A binder for this Ig-like domain-containing protein from Spirosoma has to cover a surface built mostly of β-strands, where aliphatic and aromatic side chains lie among charged and polar ones. The chemical problem is to bury the greasy groups without stripping water from polar groups that then find no partner.

The target sequence is: MLVSLNSLPQRTLAQAIADPPVQFTILADGKPVGPTSKVPISSQTITLTCQLTPEAHRQHPELDSNVIIKNAVINRVRGTTRVGFLNWSGSGNDLSIAFAPAEAPGDRYIIQLEDARIQYKNGTSMRLQKPIFYTISFRD

The starting design, a minibinder of 63 residues, is: SFPKLSKDEFVEVISVLLRKAKKADDDDDDDDGKNKAIINAYFKLIIELMEENGYEDAYFALQ

A model of the two together, with the target as the first chain:
């Protein structure tokens, strides 16, 4: 009297989409800073955005190019010591993180994206699975 | 002169250490000094690895 209780779902071969390559843009008081350049410590506001690389966007026309940042940790480091940190949370559609520069010469920020997402044009989203961090150094 | 980590190994190791530091931040079982010392040990390793490997473009994760 055994009937298979499991109408076996036919396995659909769906490959998970690997994280597309991303790049960062840094603005210091609205002015772009190169990806390997130090940020002026005299800045009032630093803005970090994340987006698909142009090639990744071309390869994935079904995705929006901007990355939505849900959570991040901004670590301030002096020498080998973390002297401060901020748990940053967005409101849901935040495309950027804004923060003040480091307080002392030689400090660095190490910014870890905890939850970053890319939206499909159909309104669904994917969470980036690979770890992402970014380093900011300062100059006078 | 010691061998450097590959870029992928570097990003992976740094990311693990960052995650451990965040976990220690989120864990309030041990008030104050012990968690701070553990976090600073993780950041000491992070900074030493960054300086030893010299990857200035480590702002991208494994892709």
């Amino acid at each position: 009297m055994l009937v298979s209780l499991n109408s076996l779902p036919q396995r659909t071969l769906a490959q998970a989409i690997a994280d597309p390559p991303v790049q960062f843009t840094i603005l210091a008081d609205g002015k772009p800073v190169g990806p390997t350049s130090k940020v002026p410590i005299s800045s009032q506001t630093i803005t970090l955005t994340c987006q698909l690389t142009p090639e990744a966007h071309r390869q994935h026309p079904e995705l929006d190019s901007n990355v939505i940042i849900k959570n991040a940790v901004i670590n301030r480091v002096r020498g080998t010591t973390r002297v401060g940190f901020l748990n940053w949370s967005g409101s849901g559609n935040d495309l950027s993180i804004a923060f003040a520069p480091a307080e002392a010469p030689g400090d660095r920020y190490i910014i870890q994206l905890e939850d970053a997402r890319i939206q499909y044009k159909n309104g669904t989203s994917m969470r980036l699975q690979k770890p992402i961090f970014y380093t900011i150094s300062f100059r006078d | 002169s010691f061998p450097k980590l590959s870029k992928d190994e570097f990003v992976e190791v740094i990311s693990v250490l960052l995650r451990k530091a965040k976990k220690a931040d989120d864990d309030d079982d041990d008030d104050d000094g012990k968690n701070k010392a553990i976090i600073n040990a993780y950041f000491k390793l992070i900074i030493e690895l960054m300086e030893e490997n010299g990857y200035e473009d480590a702002y991208f994760a494994l892709q």

None of these binders has been made or assayed, so every structure and outcome is a computed prediction. Each round mutates the template, meaning the best design so far, and is compared with it. Residues belong to the binder unless they are called the target's.

Round 1 combines I47T in helix 2 with the loop mutation E56D, and the variant ranks level with the template. I47 rests against target V77, T80 and R108, whereas the smaller threonine keeps only T80. D56 gives up a faint contact with target T36, and the salt bridge from E51 to target R108 also goes. A new contact between M50 and target F133 may compensate. Neither mutation is kept.

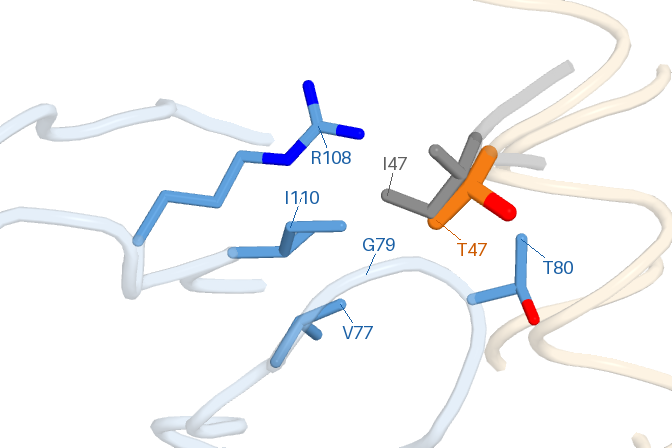
I47T beside target V77, T80 and R108, with the old side chain gray, the new one orange and target residues blue. Throughout, dashed lines are the polar contacts of just the one model drawn; the text goes by what most predictions agree on, which may be fewer bonds.

Round 2 tries E52I, and the ranking hardly moves. Neither side chain at this helix 2 position makes lasting contact with the target, which probably explains why removing a charge matters so little. E52 stays.

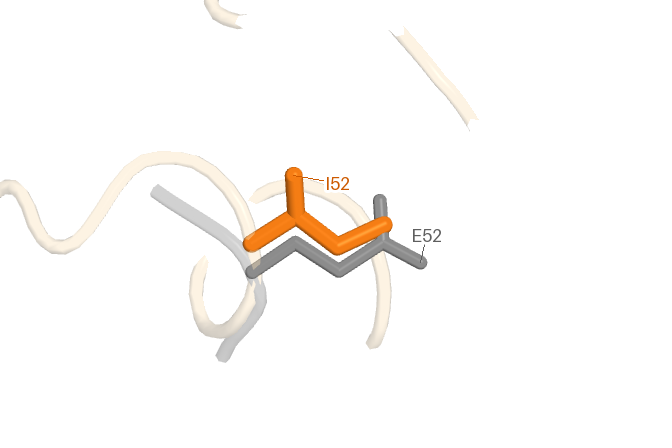
E52I, with no target residue near enough to be drawn.

In round 3, F43H is predicted to bind far more weakly. F43 reaches from helix 2 to target N75, V77, R82 and I110. The variant cannot be placed reliably on the target, so its contacts are unknown, but a smaller, more polar ring is plausibly a poor cover for valine and isoleucine. The template keeps F43.

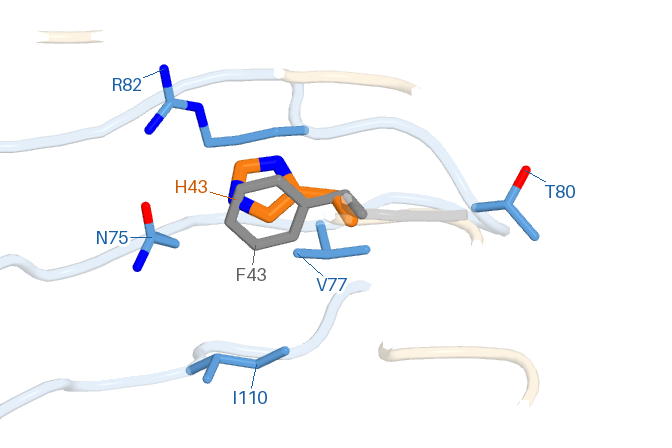
F43H laid onto the template's pose, among target N75, V77, R82 and I110.

Round 4 makes A61S, which scores about the same as the template. Alanine in the binder's strand lies against target I132, while serine only grazes target K130, P131 and I132. That small nonpolar contact seems to count for little, and the mutation is not adopted.

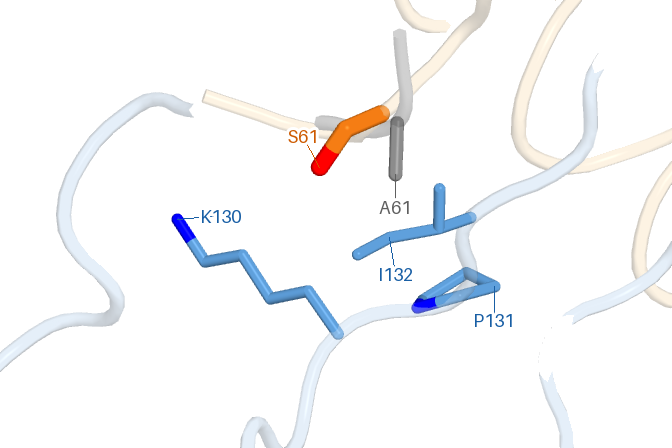
A61S near target K130, P131 and I132.

With N40D in round 5, predicted binding is essentially unchanged. N40, in helix 2, hydrogen-bonds to the backbone of target R82, whereas aspartate merely brushes target T80, T81 and R82. The bond appears dispensable, and the template stands.

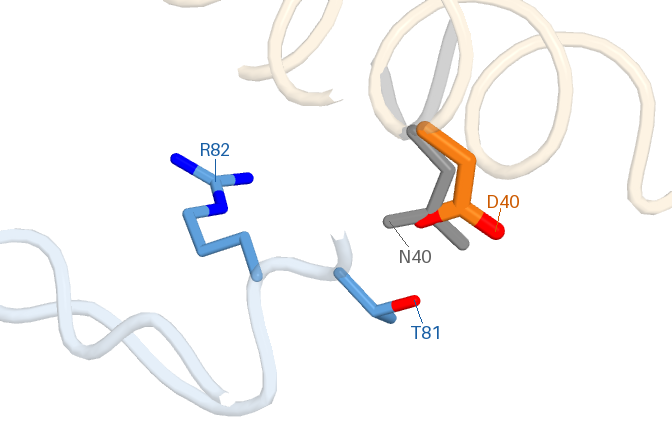
N40D beside target T81 and R82.

Round 6 introduces V11E and ranks worse. Both residues contact target F133 from helix 1, but glutamate brings a charge beside the aromatic ring, where it is probably harder to keep hydrated. Elsewhere F10 gains contact with that ring and A61 leaves target I132. Valine is retained.

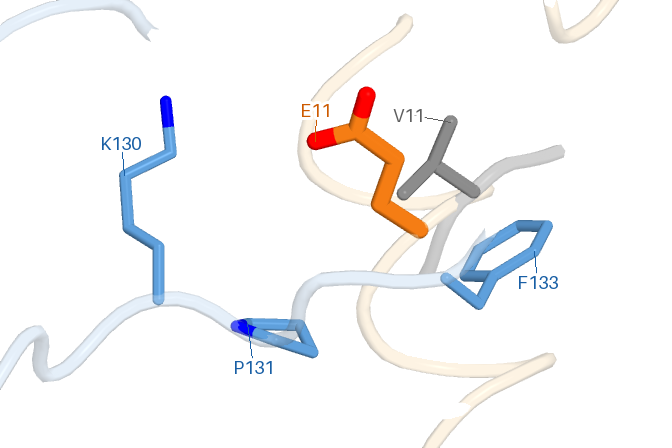
V11E with target K130, P131 and F133.

Round 7 pairs two loop mutations, F2L and A58G, and is predicted to bind more tightly. Position 2 has no persistent target contact before or after. A58 has none either, but G58 hydrogen-bonds through its backbone to target T135, including a main-chain pairing. The E56 backbone also bonds to that threonine, and M50 meets target R108. Glycine allows conformations that alanine resists, which may let the loop settle along the target strand. The contacts point to A58G, though neither mutation is tried alone. Both enter the template.

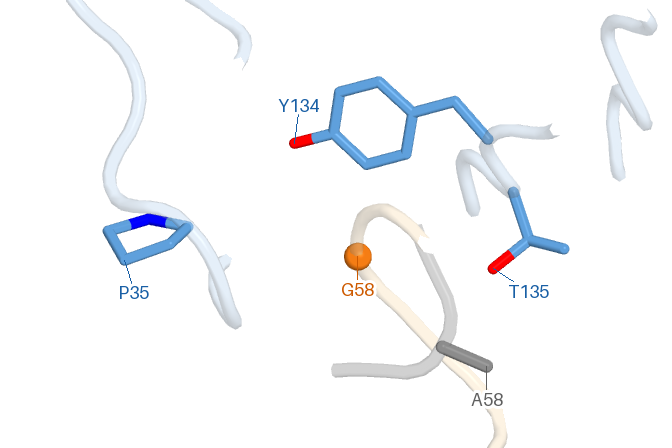
A58G near target P35, Y134 and T135, with the old binder laid onto the new pose.

In round 8, S15P with E51I scores below the new template. Proline keeps serine's contact with target P131 and adds target F133, but it lacks an amide hydrogen and may distort helix 1. I51 loses glutamate's light touch on target R108. V11 also leaves target F133, and the E56 bond to target T135 disappears. Either mutation could be responsible, and both are dropped.

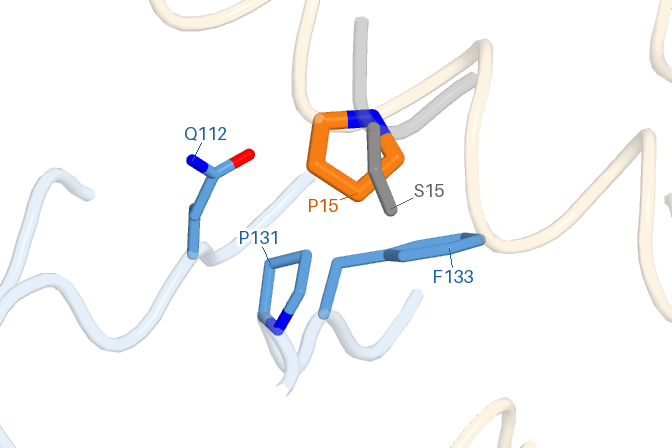
S15P beside target Q112, P131 and F133.

Round 9 brings L18M and D57N, which together rank far worse. L18, in helix 1, fits against target I110, Q112 and F133, and methionine loses Q112. In the loop, D57 hydrogen-bonds to target S137, including its backbone, while asparagine scarcely reaches it. Looser packing and lost hydrogen bonds may both contribute, and neither mutation is kept.

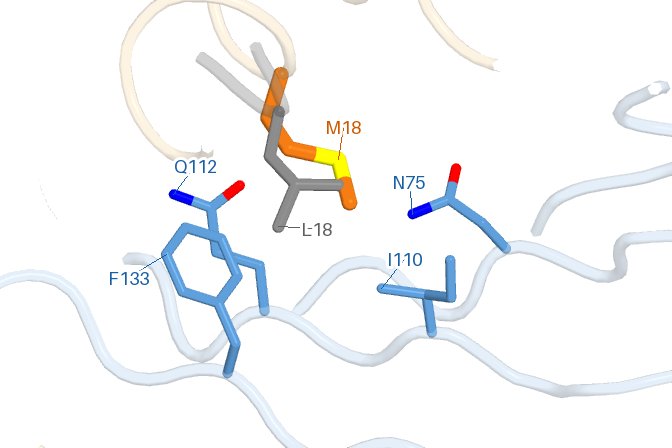
L18M among target I110, Q112 and F133.

L18Y and L62F, in round 10, score far below the template. Tyrosine holds target Q112 and F133 but loses I110, while position 62 touches target K130 and P131 either way. V11 and K22 also lose target F133 and V73, respectively. This suggests that the bulky phenol unsettles helix 1, although L62F cannot be cleared. The pair is discarded.

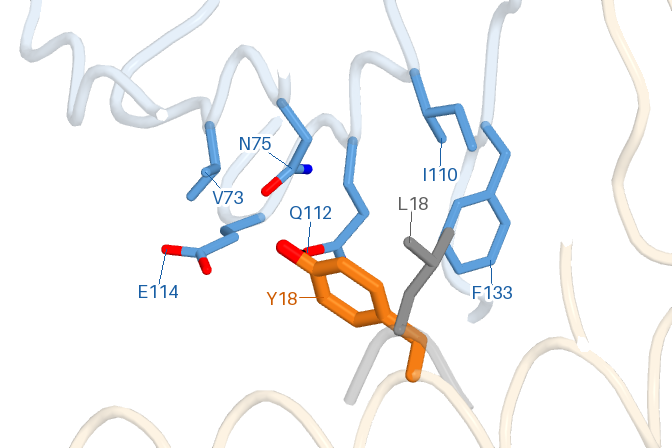
L18Y with target V73, I110, Q112 and F133.

Round 11 combines I39S and N40D in helix 2, and predicted binding is much weaker. Both original residues only skim target R82; now serine hydrogen-bonds to it and aspartate forms a salt bridge. However, the binder shifts, and V11, L18 and K22 lose target F133, I110 and V73, respectively. The new polar bonds apparently fail to repay the lost packing. N40D alone is neutral on the earlier template, so suspicion falls on I39S or the combination. Neither is carried forward.

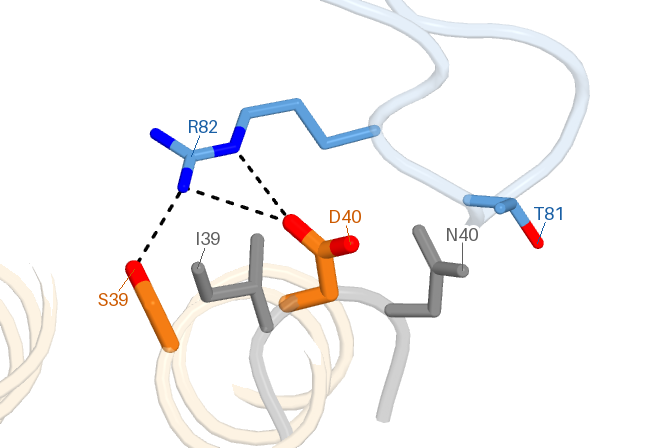
N40D and I39S beside target T81 and R82.

Round 12 makes Y59F, which ranks better. Tyrosine in the binder's strand lies against target V22, F24 and Y134, and phenylalanine keeps these and adds target I132. Only the hydroxyl is removed, so the likely explanation is that a plain ring sits more comfortably in this largely nonpolar patch. F59 joins the template.

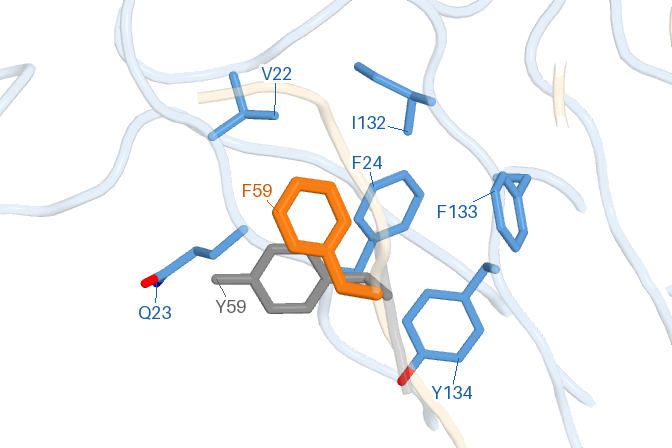
Y59F among target V22, F24, I132 and Y134.

In round 13, L18I with G58E is predicted to bind far more weakly. Isoleucine, branched closer to the backbone than leucine, retains target Q112 but loses I110 and F133. E58 gives up glycine's bonds to target T135, and its neighbors follow: D57 releases target S137 and F59 leaves target I132. Both the helix and the loop seem to suffer, so the template is unchanged.

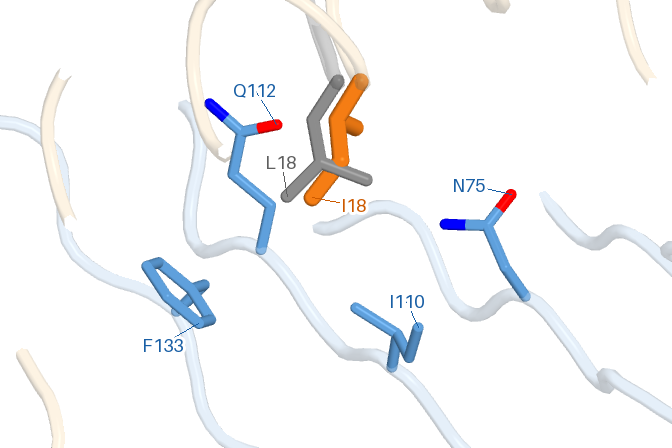
L18I beside target I110, Q112 and F133.

Round 14 tries F59Y with L62V and scores below the template. The restored hydroxyl comes with a hydrogen bond to the backbone of target V22, yet the ring loses target I132. Valine keeps leucine's contact with target P131 and adds target K130. The result agrees with round 12, although the share of L62V is unknown. F59 and L62 remain.

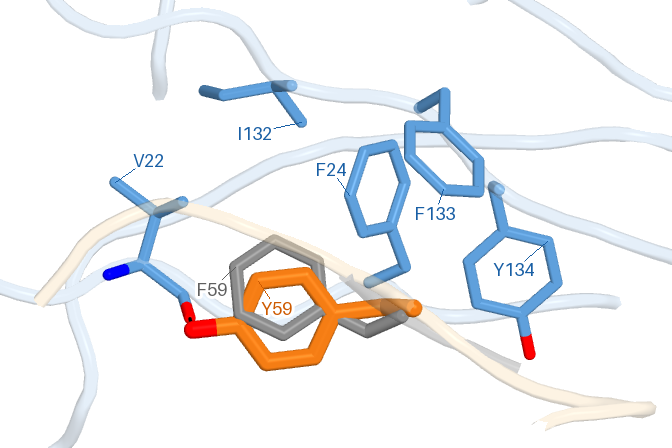
F59Y with target V22, F24, I132 and Y134.

F10I and M50F, in round 15, rank far worse. I10 loses a marginal contact with target F133, while F50 in helix 2 adds that ring to methionine's contact with target T135. Meanwhile F60 loses its main-chain hydrogen bond to target F133, and F59 slips off target I132. A rigid ring at position 50 may crowd the strand pairing, but the two mutations are not separated. Both are rejected.

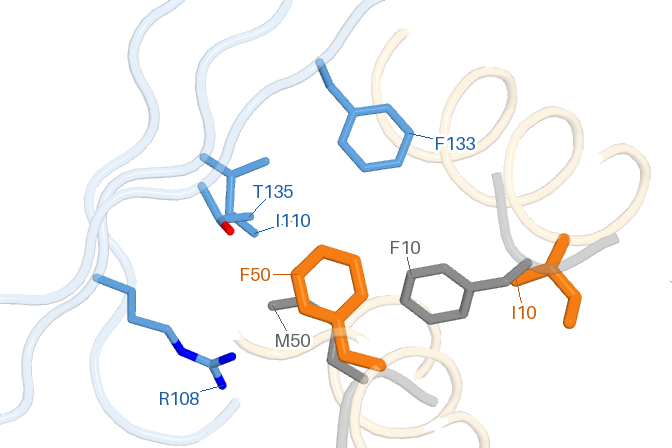
M50F and F10I near target R108, I110, F133 and T135.

Round 16 joins R19E to F60W, and the variant is expected to bind more weakly. R19, in helix 1, lightly touches target Q112 and P131; glutamate hydrogen-bonds to that glutamine but sits near the like charge of target E114. Tryptophan preserves the backbone bond and packing of F60 with target F133, yet loses target T135. Repulsion, poorer fit or both could explain the result, and the template stays.

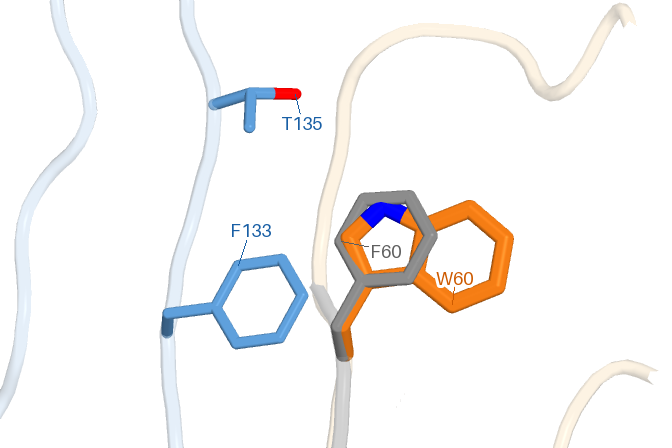
F60W beside target F133 and T135.

Round 17 makes K22R, which ranks worse. Lysine in helix 1 lies along target V73 and E114. Arginine keeps the valine contact, forms a salt bridge with the glutamate and hydrogen-bonds to target N87, while D57 loses its bond to the backbone of target S137. These mostly favorable changes do not readily explain the outcome. K22 is kept.

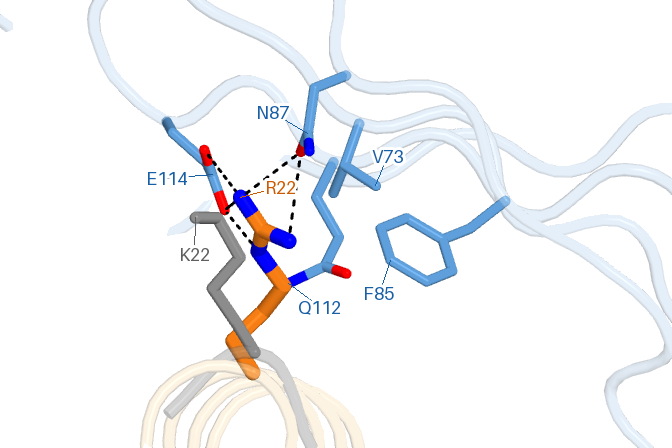
K22R among target V73, N87 and E114.

The best design overall is the template from round 12, which carries F2L, A58G and Y59F. It ranks far better than the start, and its interface is predicted with confidence.

Its sequence is: SLPKLSKDEFVEVISVLLRKAKKADDDDDDDDGKNKAIINAYFKLIIELMEENGYEDGFFALQ

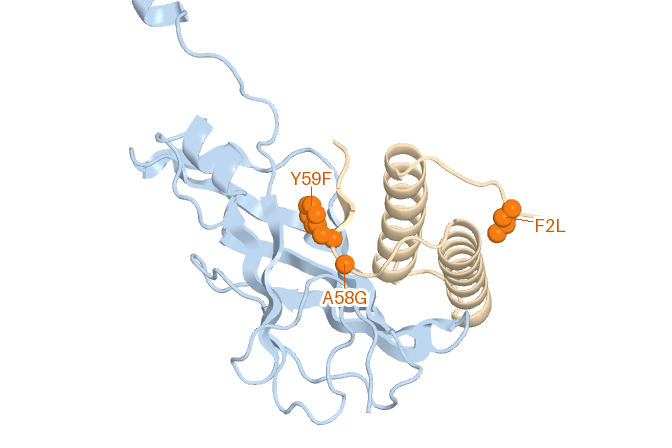
The final complex, with the target pale blue, the binder pale orange and side chains that differ from the start as orange spheres.

The predictions favor a binder that covers the target's nonpolar side chains with closely fitting helices. Position 43 wants phenylalanine over target V77 and I110, and position 11 a nonpolar residue such as valine beside target F133. Leucine at 18 spans target I110, Q112 and F133, and every replacement fares much worse, though always with a second mutation. Lysine is preferred to arginine at 22. I14 against target F133 and the D25 salt bridge to target R82 also belong to the interface, but are never varied.

The predictions also favor backbone pairing along target F133 to T135, with glycine at 58, phenylalanine at 59 and probably 60, and aspartate at 57 reaching target S137. Positions 40, 52 and 61 tolerate the single changes tried. The things to avoid are charge or polarity in the nonpolar contacts and, less certainly, proline in helix 1, an aromatic ring at 50 and an acid near target E114. An added hydrogen bond or salt bridge does not by itself promise tighter predicted binding, especially when existing packing is lost.